# Mutating a helical minibinder against SecB

An arginine stands among the largely hydrophobic side chains of this site on the protein-export protein SecB from Acetobacteraceae, offering both hydrogen bonds and a long flank to pack against. A 63-residue minibinder lays two helices across the site. All structures and binding effects described here are computed, not measured.

Target sequence: MSDQPIQLPNPPNGEPPLPLTLNIQFTKDLSFEVPGAPGIFATLREQPRVDLALDVQARPVQEGENVFEISLIIRADAKAADGTQCFIAELTYCGIFTVNVPQEHLEPVLLVECPRLLFPFARNILADVTAGGGFPPVMLNPIDFVQLWQNRRGQTSGTA

Starting binder: VSKKAFEEFWKEVSENAMRELKRRLAYQAARGMSGKELREMIKEFVESYEITMKRYLEYLEKQ

Backbone model:
């Protein structure tokens, strides 16, 4: 097998490999709980406050290869005004990416662009699961993945 | 890396990512996702590019 993967077209000589290919996308983990059901539906008078936490992780599938698993991790934690738990939703949505970029750009491609590509799919999954739980669907706004990446670097820059 | 070179690189990567998004959405359309949903997903991706590029350039200025 040459340097070209079996799934790629056999292009004319001189065409460079794509910077980014999404090979597989999948839900790695999805959980949804309504601890106070059914009683919470009878007593809830106002829309619950939803706290969102979002993280991105990247790991090589094999050491020394240009194939990475990118995980977009979302937790939605909804509470009534009195602090009663309404629902908890957790989603880990993943993509297996082949990345062909210069080393100086690898980290932002993995931690900014890859999760940005996965996000529309994860957003729809979260909306569907929260609606199915009997609540207004959680509709995520666009995410500032650069800010998320910067926050992570400030917290973990010495541990890579 | 210069700001200009980085902007050019990022535009190229994002154009590639848009083509990847559309390819994956074709599979979703075959599974019954509506044309409205497909357009909204593309719209979100375009809007997020603007947010991402703005923040990225701000990050480079602080280095």
């Amino acid at each position: 097998m040459s340097d070209q993967p079996i799934q790629l077209p056999n292009p004319p000589n001189g065409e460079p490999p794509l910077p980014l290919t999404l090979n597989i996308q999948f839900t790695k983990d999805l959980s949804f709980e309504v601890p106070g059901a059914p009683g919470i539906f009878a007593t809830l008078r106002e829309q619950p406050r939803v706290d969102l936490a979002l993280d991105v992780q990247a790991r090589p599938v094999q050491e020394g290869e240009n194939v990475f698993e990118i995980s977009l991790i979302i937790r939605a934690d909804a509470k009534a005004a009195d602090g009663t738990q309404c629902f908890i939703a957790e989603l880990t949505y993943c993509g297996i990416f082949t990345v062909n970029v210069p080393q100086e750009h690898l980290e932002p491609v993995l931690l900014v662009e890859c999760p940005r590509l996965l996000f529309p799919f994860a957003r729809n999954i979260l909306a569907d699961v929260t609606a199915g739980g009997g609540f207004p669907p959680v509709m995520l706004n666009p995410i500032d993945f650069v800010q998320l990446w910067q926050n992570r670097r400030g917290q973990t820059s010495g541990t890579a | 890396v210069s700001k200009k070179a980085f902007e050019e690189f990022w535009k190229e990567v994002s154009e590639n990512a848009m083509r990847e998004l559309k390819r994956r959405l074709a599979y979703q359309a075959a599974r019954g996702m509506s044309g409205k949903e497909l357009r909204e997903m593309i719209k979100e991706f375009v809007e997020s590019y603007e947010i991402t590029m703005k923040r990225y350039l701000e990050y480079l200025e602080k280095q």

That arginine, target Arg116, hydrogen-bonds to binder Ser48 and the backbone of binder Phe45. Mutations are always in the binder, and each mutant is compared with the template, the best design so far.

## Leu21→Phe, Arg55→Lys

Entry Leu21→Phe with Arg55→Lys — predicted effect: neutral for binding. In helix 1, Phe21 reaches beyond target Phe121 to Leu117 and Pro120. In helix 2, Lys55 preserves the salt bridge to target Asp144. Lost packing at binder Val13 and Ile51 may offset the gains. The template stays.

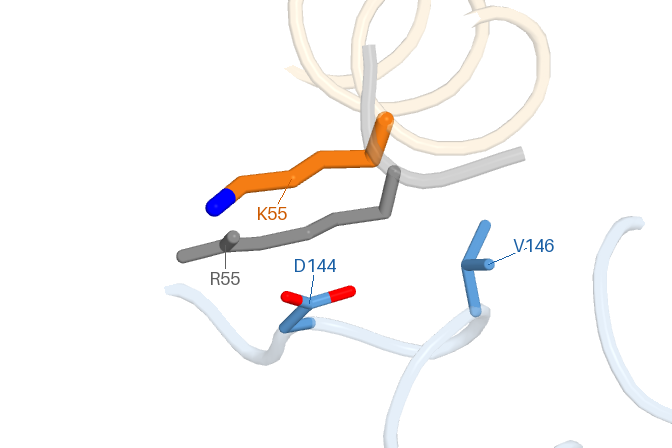
Arg55→Lys beside target Asp144 and Val146, with the old side chain gray, the new one orange and target residues blue. Throughout, dashed lines are the polar contacts of just the one model drawn; a bond that most other predictions lack is treated as absent in the text.

## Glu12→Gln, Arg24→Met, Glu44→Asp

The computed effect of Glu12→Gln, Arg24→Met and Glu44→Asp on binding is neutral. Position 12 has no lasting contact either way. Met24 gives up the hydrogen bond to target Gln25 but reaches Phe121, while Asp44 trades packing on target Phe119 for a salt bridge to Arg123. None is retained.

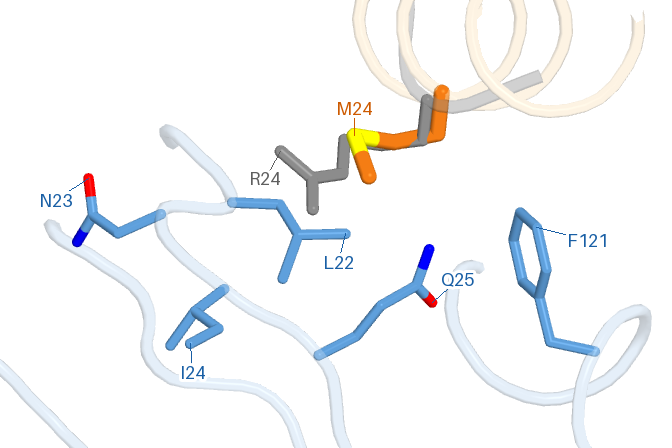
Arg24→Met near target Leu22, Gln25 and Phe121.

## Val1→Tyr, Glu20→His, Arg24→Thr

Combining Val1→Tyr, Glu20→His and Arg24→Thr probably impairs binding, as modelled. Tyr1 finds no steady partner. His20 and Thr24 keep the hydrogen bonds to the target's Leu22 backbone and Gln25, but neighboring binder Arg23 loses its own. That loss may contribute, and the mutant is dropped.

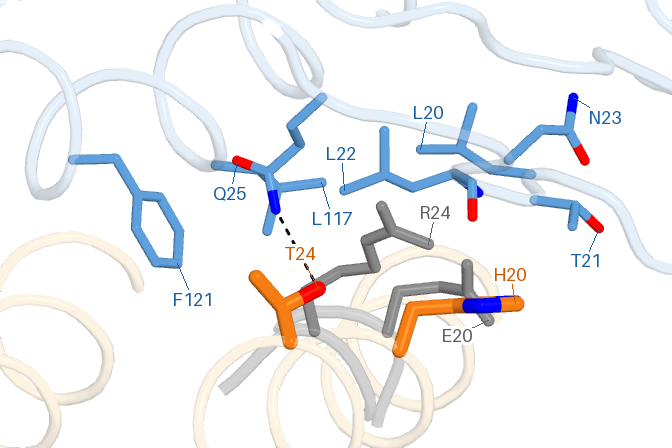
Arg24→Thr and Glu20→His near target Thr21, Leu22, Gln25 and Phe121.

## Arg24→Asp, Tyr49→Phe

The complex bearing Arg24→Asp and Tyr49→Phe is predicted to be far looser than with the template. No reliable pose emerges. In the template, Arg24 meets target Leu22 and Gln25, and Tyr49 rests on target Arg116. A short acid may replace arginine poorly, though the missing tyrosine hydroxyl could also matter.

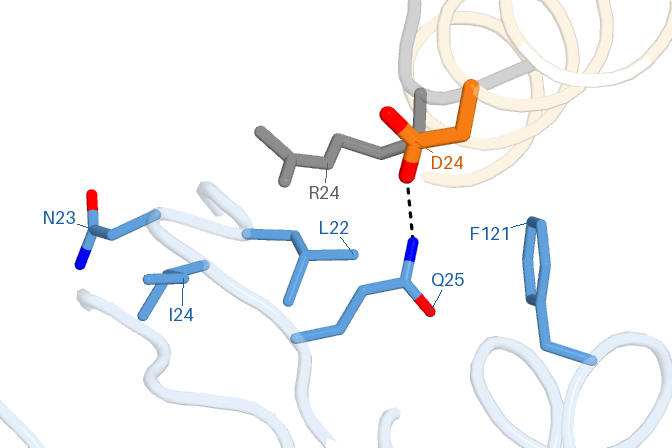
Arg24→Asp near target Leu22, Gln25 and Phe121.

## Phe9→Val, Trp10→Lys, Arg55→Asn

Entry Phe9→Val, Trp10→Lys and Arg55→Asn — predicted effect: strongly unfavorable for binding. The template's two rings cover a mostly nonpolar target patch including Val101, Pro108, Val109 and Val112. Removing them along with the salt bridge to target Asp144 plausibly explains why the binder cannot be placed with confidence.

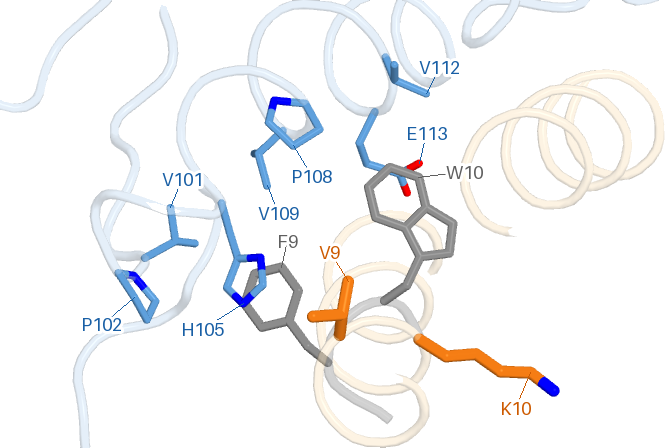
Phe9→Val and Trp10→Lys, laid onto the template's pose, near target Val101, Pro108, Val109 and Val112.

## Arg23→Phe, Ser48→Pro

The expected effect of Arg23→Phe with Ser48→Pro on binding is strongly negative. The pose is uncertain, but neither new side chain can make the old hydrogen bonds, from Arg23 to the target's Leu22 backbone and from Ser48 to target Arg116. Proline may also distort helix 2.

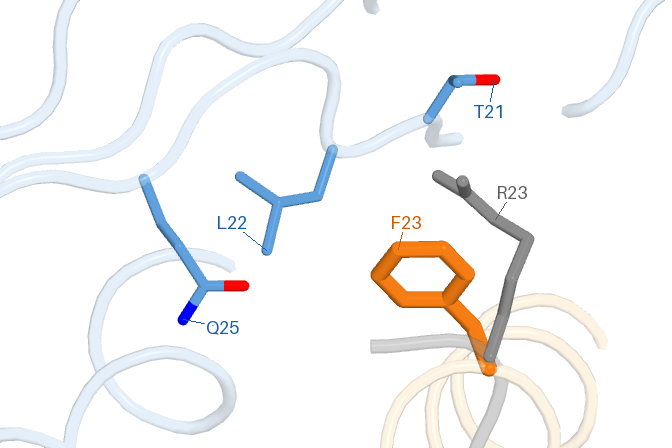
Arg23→Phe, laid onto the template's pose, near target Thr21, Leu22 and Gln25.

## Phe6→Trp, Met41→Val, Tyr49→Glu

Together, Phe6→Trp, Met41→Val and Tyr49→Glu are predicted to improve binding. Each keeps its target partners: His105 for Trp6, Pro120 and Phe121 for Val41, and Arg116 for Glu49. Binder Ala17 and Leu21 gain packing on target Leu117, although Ser14 loses its hydrogen bond to target Glu113.

The smaller valine may let the helices settle closer, and glutamate may complement the arginine's charge, but no single mutation can be credited. All three enter the template.

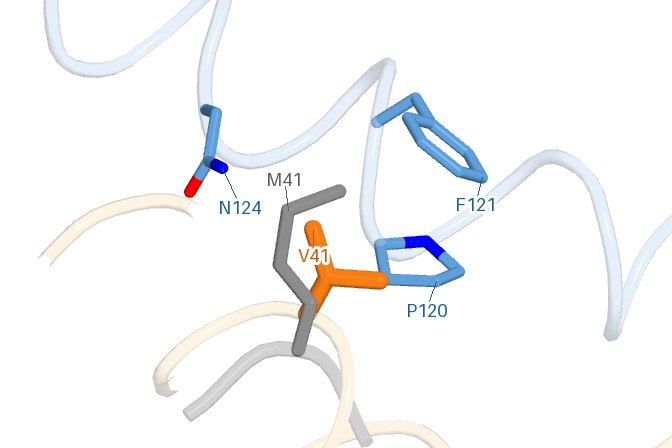
Met41→Val near target Pro120, Phe121 and Asn124.

## Leu21→Met, Glu44→Val

The modelled complex bearing Leu21→Met and Glu44→Val is likely tighter than with the template. Flexible Met21 keeps leucine's contacts with target Leu117 and Phe121. Val44 still lies on target Phe119 and Pro120 and adds Arg123. Replacing an acid with a nonpolar group plausibly suits those two rings, though the mutations are not tested separately. Both carry forward.

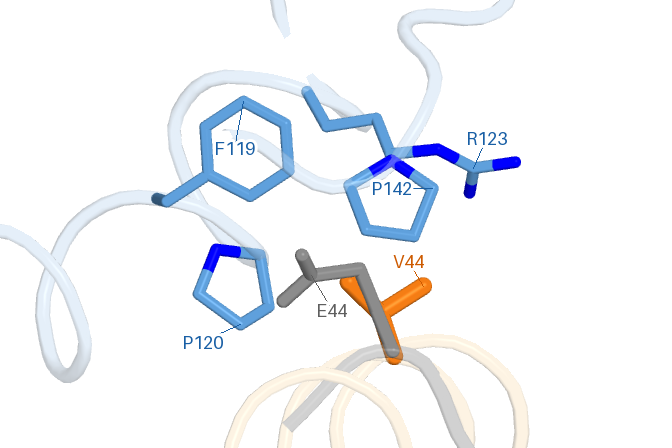
Glu44→Val near target Phe119, Pro120, Arg123 and Pro142.

## Glu37→Asp, Tyr56→Ala

Entry Glu37→Asp with Tyr56→Ala — predicted effect: neutral for binding. Asp37 still holds a negative charge near target Asp128. Ala56 only grazes target Val146, where tyrosine also covers Pro108 and Trp149. The contacts do not explain why this costs so little. The template is unchanged.

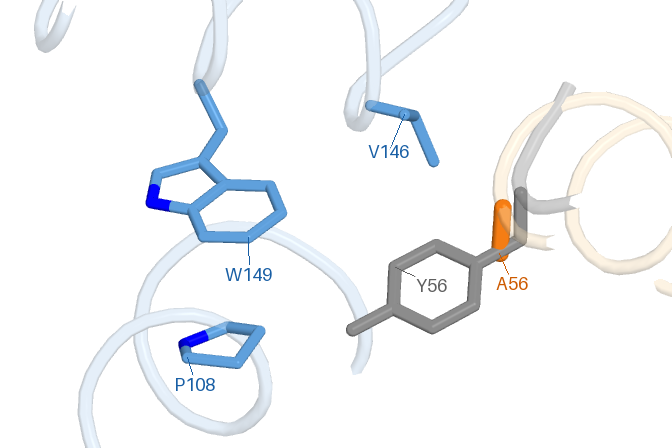
Tyr56→Ala near target Pro108, Val146 and Trp149.

## Glu12→Phe, Met33→Ile, Phe45→Leu

The computed effect of Glu12→Phe, Met33→Ile and Phe45→Leu on binding is strongly negative. Position 12 stays on target Pro19, but loop residue 33 leaves target Phe121. Leu45 keeps the backbone hydrogen bond to target Arg116 while no longer packing against it. Thinner coverage of this central helix may be responsible.

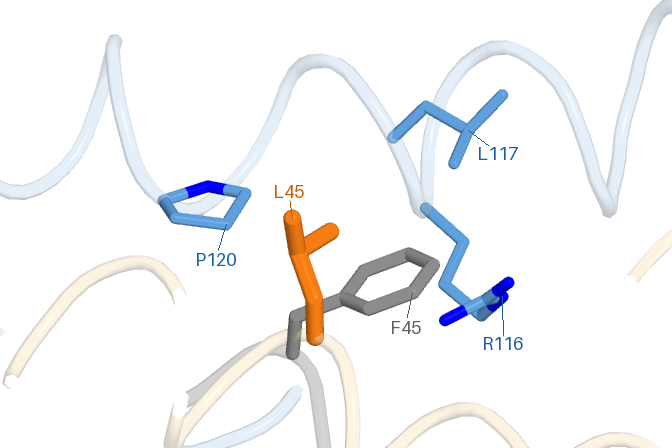
Phe45→Leu near target Arg116, Leu117 and Pro120.

## Val41→Met, Glu49→Trp

Val41→Met with Glu49→Trp probably impairs binding, by prediction. The restored methionine touches target Pro120 and Phe121 just as valine does. Trp49 leans on target Arg116, which glutamate now only brushes. Binder Met33 and Thr52 lose packing, suggesting that added bulk disturbs the surrounding fit. Val41 and Glu49 stay.

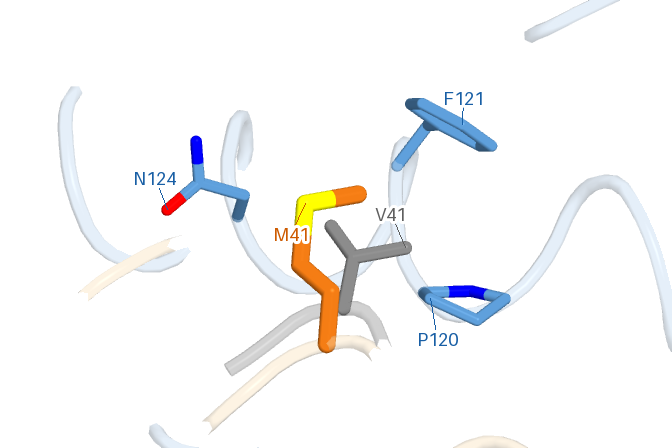
Val41→Met near target Pro120, Phe121 and Asn124.

## Glu37→Gln, Phe45→Tyr, Arg55→Gln

The complex bearing Glu37→Gln, Phe45→Tyr and Arg55→Gln is expected to be far looser than with the template. It has no dependable pose. Gln37 removes a like charge near target Asp128, but Gln55 cannot form the salt bridge to target Asp144. Tyr45 may also force a hydroxyl into nonpolar surroundings near target Leu117 and Pro120.

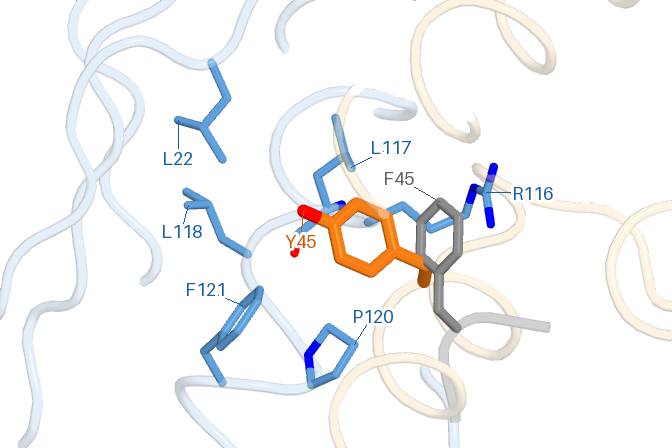
Phe45→Tyr, laid onto the template's pose, near target Arg116, Leu117, Pro120 and Phe121.

## Phe9→Tyr, Phe45→Val

Entry Phe9→Tyr with Phe45→Val — predicted effect: strongly unfavorable for binding. Tyr9 retains target Pro102 and His105 but loses Val101 and Val109, perhaps because its hydroxyl resists burial. Val45 keeps only its backbone hydrogen bond to target Arg116. Both helices lose hydrophobic packing, and either loss could dominate.

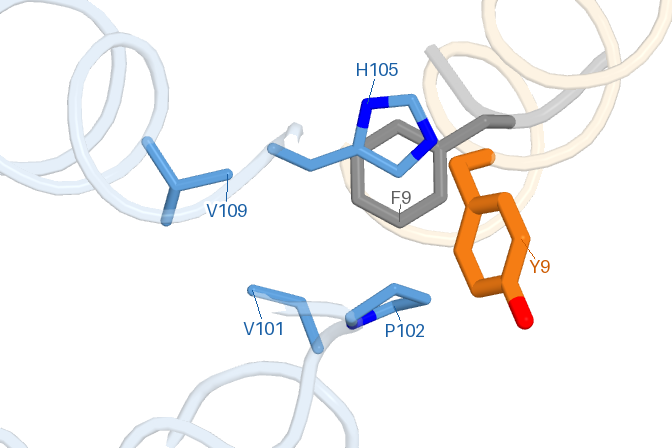
Phe9→Tyr near target Val101, Pro102, His105 and Val109.

## Phe9→Gln, Ser14→Asn, Leu25→Arg

The modelled effect of Phe9→Gln, Ser14→Asn and Leu25→Arg on binding is strongly negative. The new contacts are unresolved. In the template, Ser14 merely skims target Glu113, whereas Phe9 covers the target's valines and Leu25 meets target Phe121. Polar replacements at those two hydrophobic contacts seem the likelier cause.

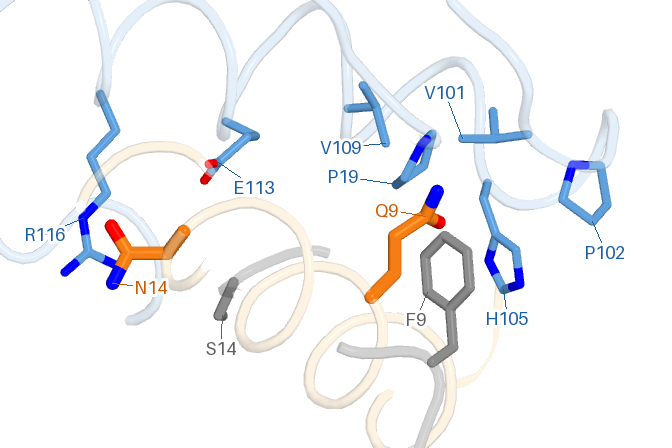
Phe9→Gln and Ser14→Asn near target Val101, His105, Val109 and Glu113.

## Val13→Lys, Val41→Leu, Phe45→Ile

Val13→Lys, Val41→Leu and Phe45→Ile together are predicted to impair binding severely. No convincing pose is found. Lysine brings length and charge where Val13 fits against target Pro19 and Glu113, and leucine adds bulk by target Pro120. Isoleucine removes the flat ring beside target Arg116, a feature shared with the other position 45 mutants except tyrosine.

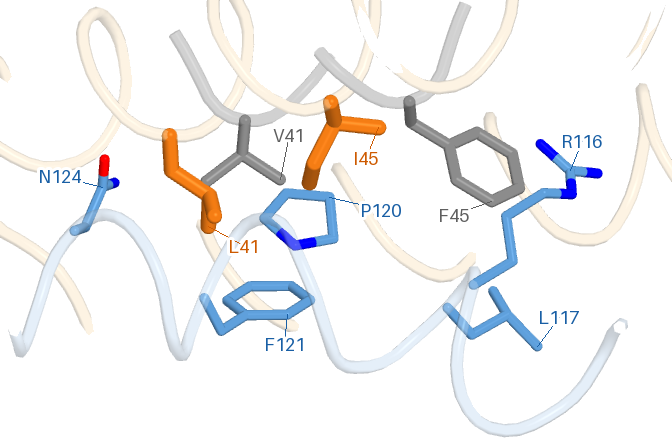
Phe45→Ile and Val41→Leu, laid onto the template's pose, near target Arg116, Leu117, Pro120 and Phe121.

## Ser14→Asn, Asn16→Ile, Arg24→Ser

The computed complex bearing Ser14→Asn, Asn16→Ile and Arg24→Ser is likely far looser than with the template. Its geometry is doubtful. Ser14 has little contact to lose, but isoleucine cannot reproduce Asn16's hydrogen bond to the target's Leu20 backbone, and Ser24 may be too short to reach target Gln25.

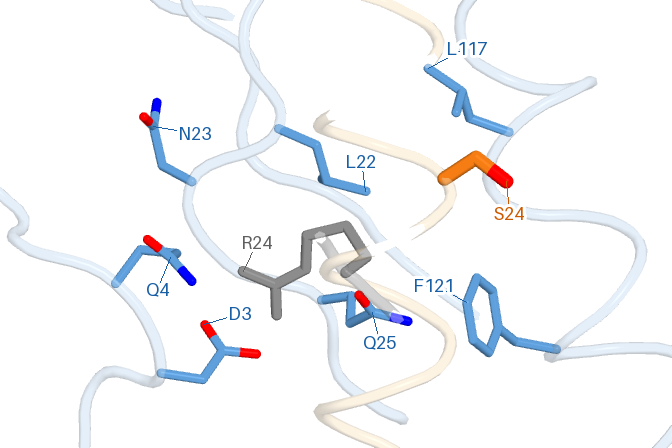
Arg24→Ser near target Leu22, Gln25 and Phe121.

## What SecB wants from a binder

The best design carries Phe6→Trp, Leu21→Met, Met41→Val, Glu44→Val and Tyr49→Glu, and is predicted to bind far better than the start.

Final binder: VSKKAWEEFWKEVSENAMREMKRRLAYQAARGMSGKELREVIKVFVESEEITMKRYLEYLEKQ

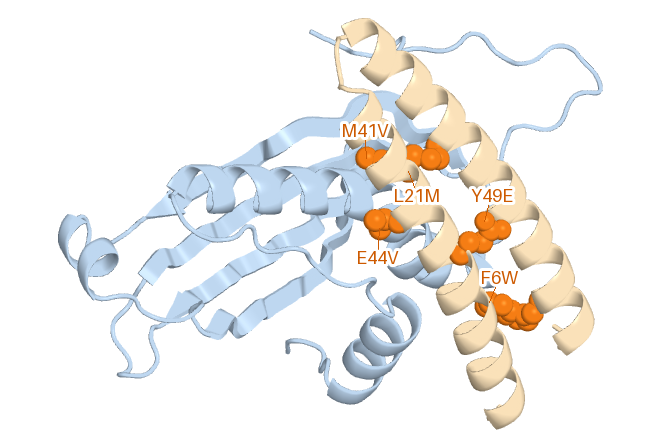
The final complex, with the target pale blue, the binder pale orange and the mutated side chains as orange spheres.

The predictions favor phenylalanine at binder position 45, against target Arg116, Leu117 and Pro120, and at position 9, which shares the patch around target Val109 with binder Trp10. Every mutant replacing either phenylalanine fares far worse, although each carries other mutations too. Around target Pro120 and Phe121, the favored binder surface is nonpolar, with compact valines at 41 and 44 supported by Met21, Leu25 and Met33.

The favored design also keeps its polar links: binder Asn16, Glu20 and Arg24 to the target strand spanning Leu20 to Gln25, Ser48 to target Arg116, and a positive side chain at 55 to target Asp144. Binder Tyr56 appears more dispensable. The predictions argue against polar groups on the hydrophobic anchors, extra bulk at 41 and 49 together, proline within helix 2, and stripping hydrogen bonds from the target's strand.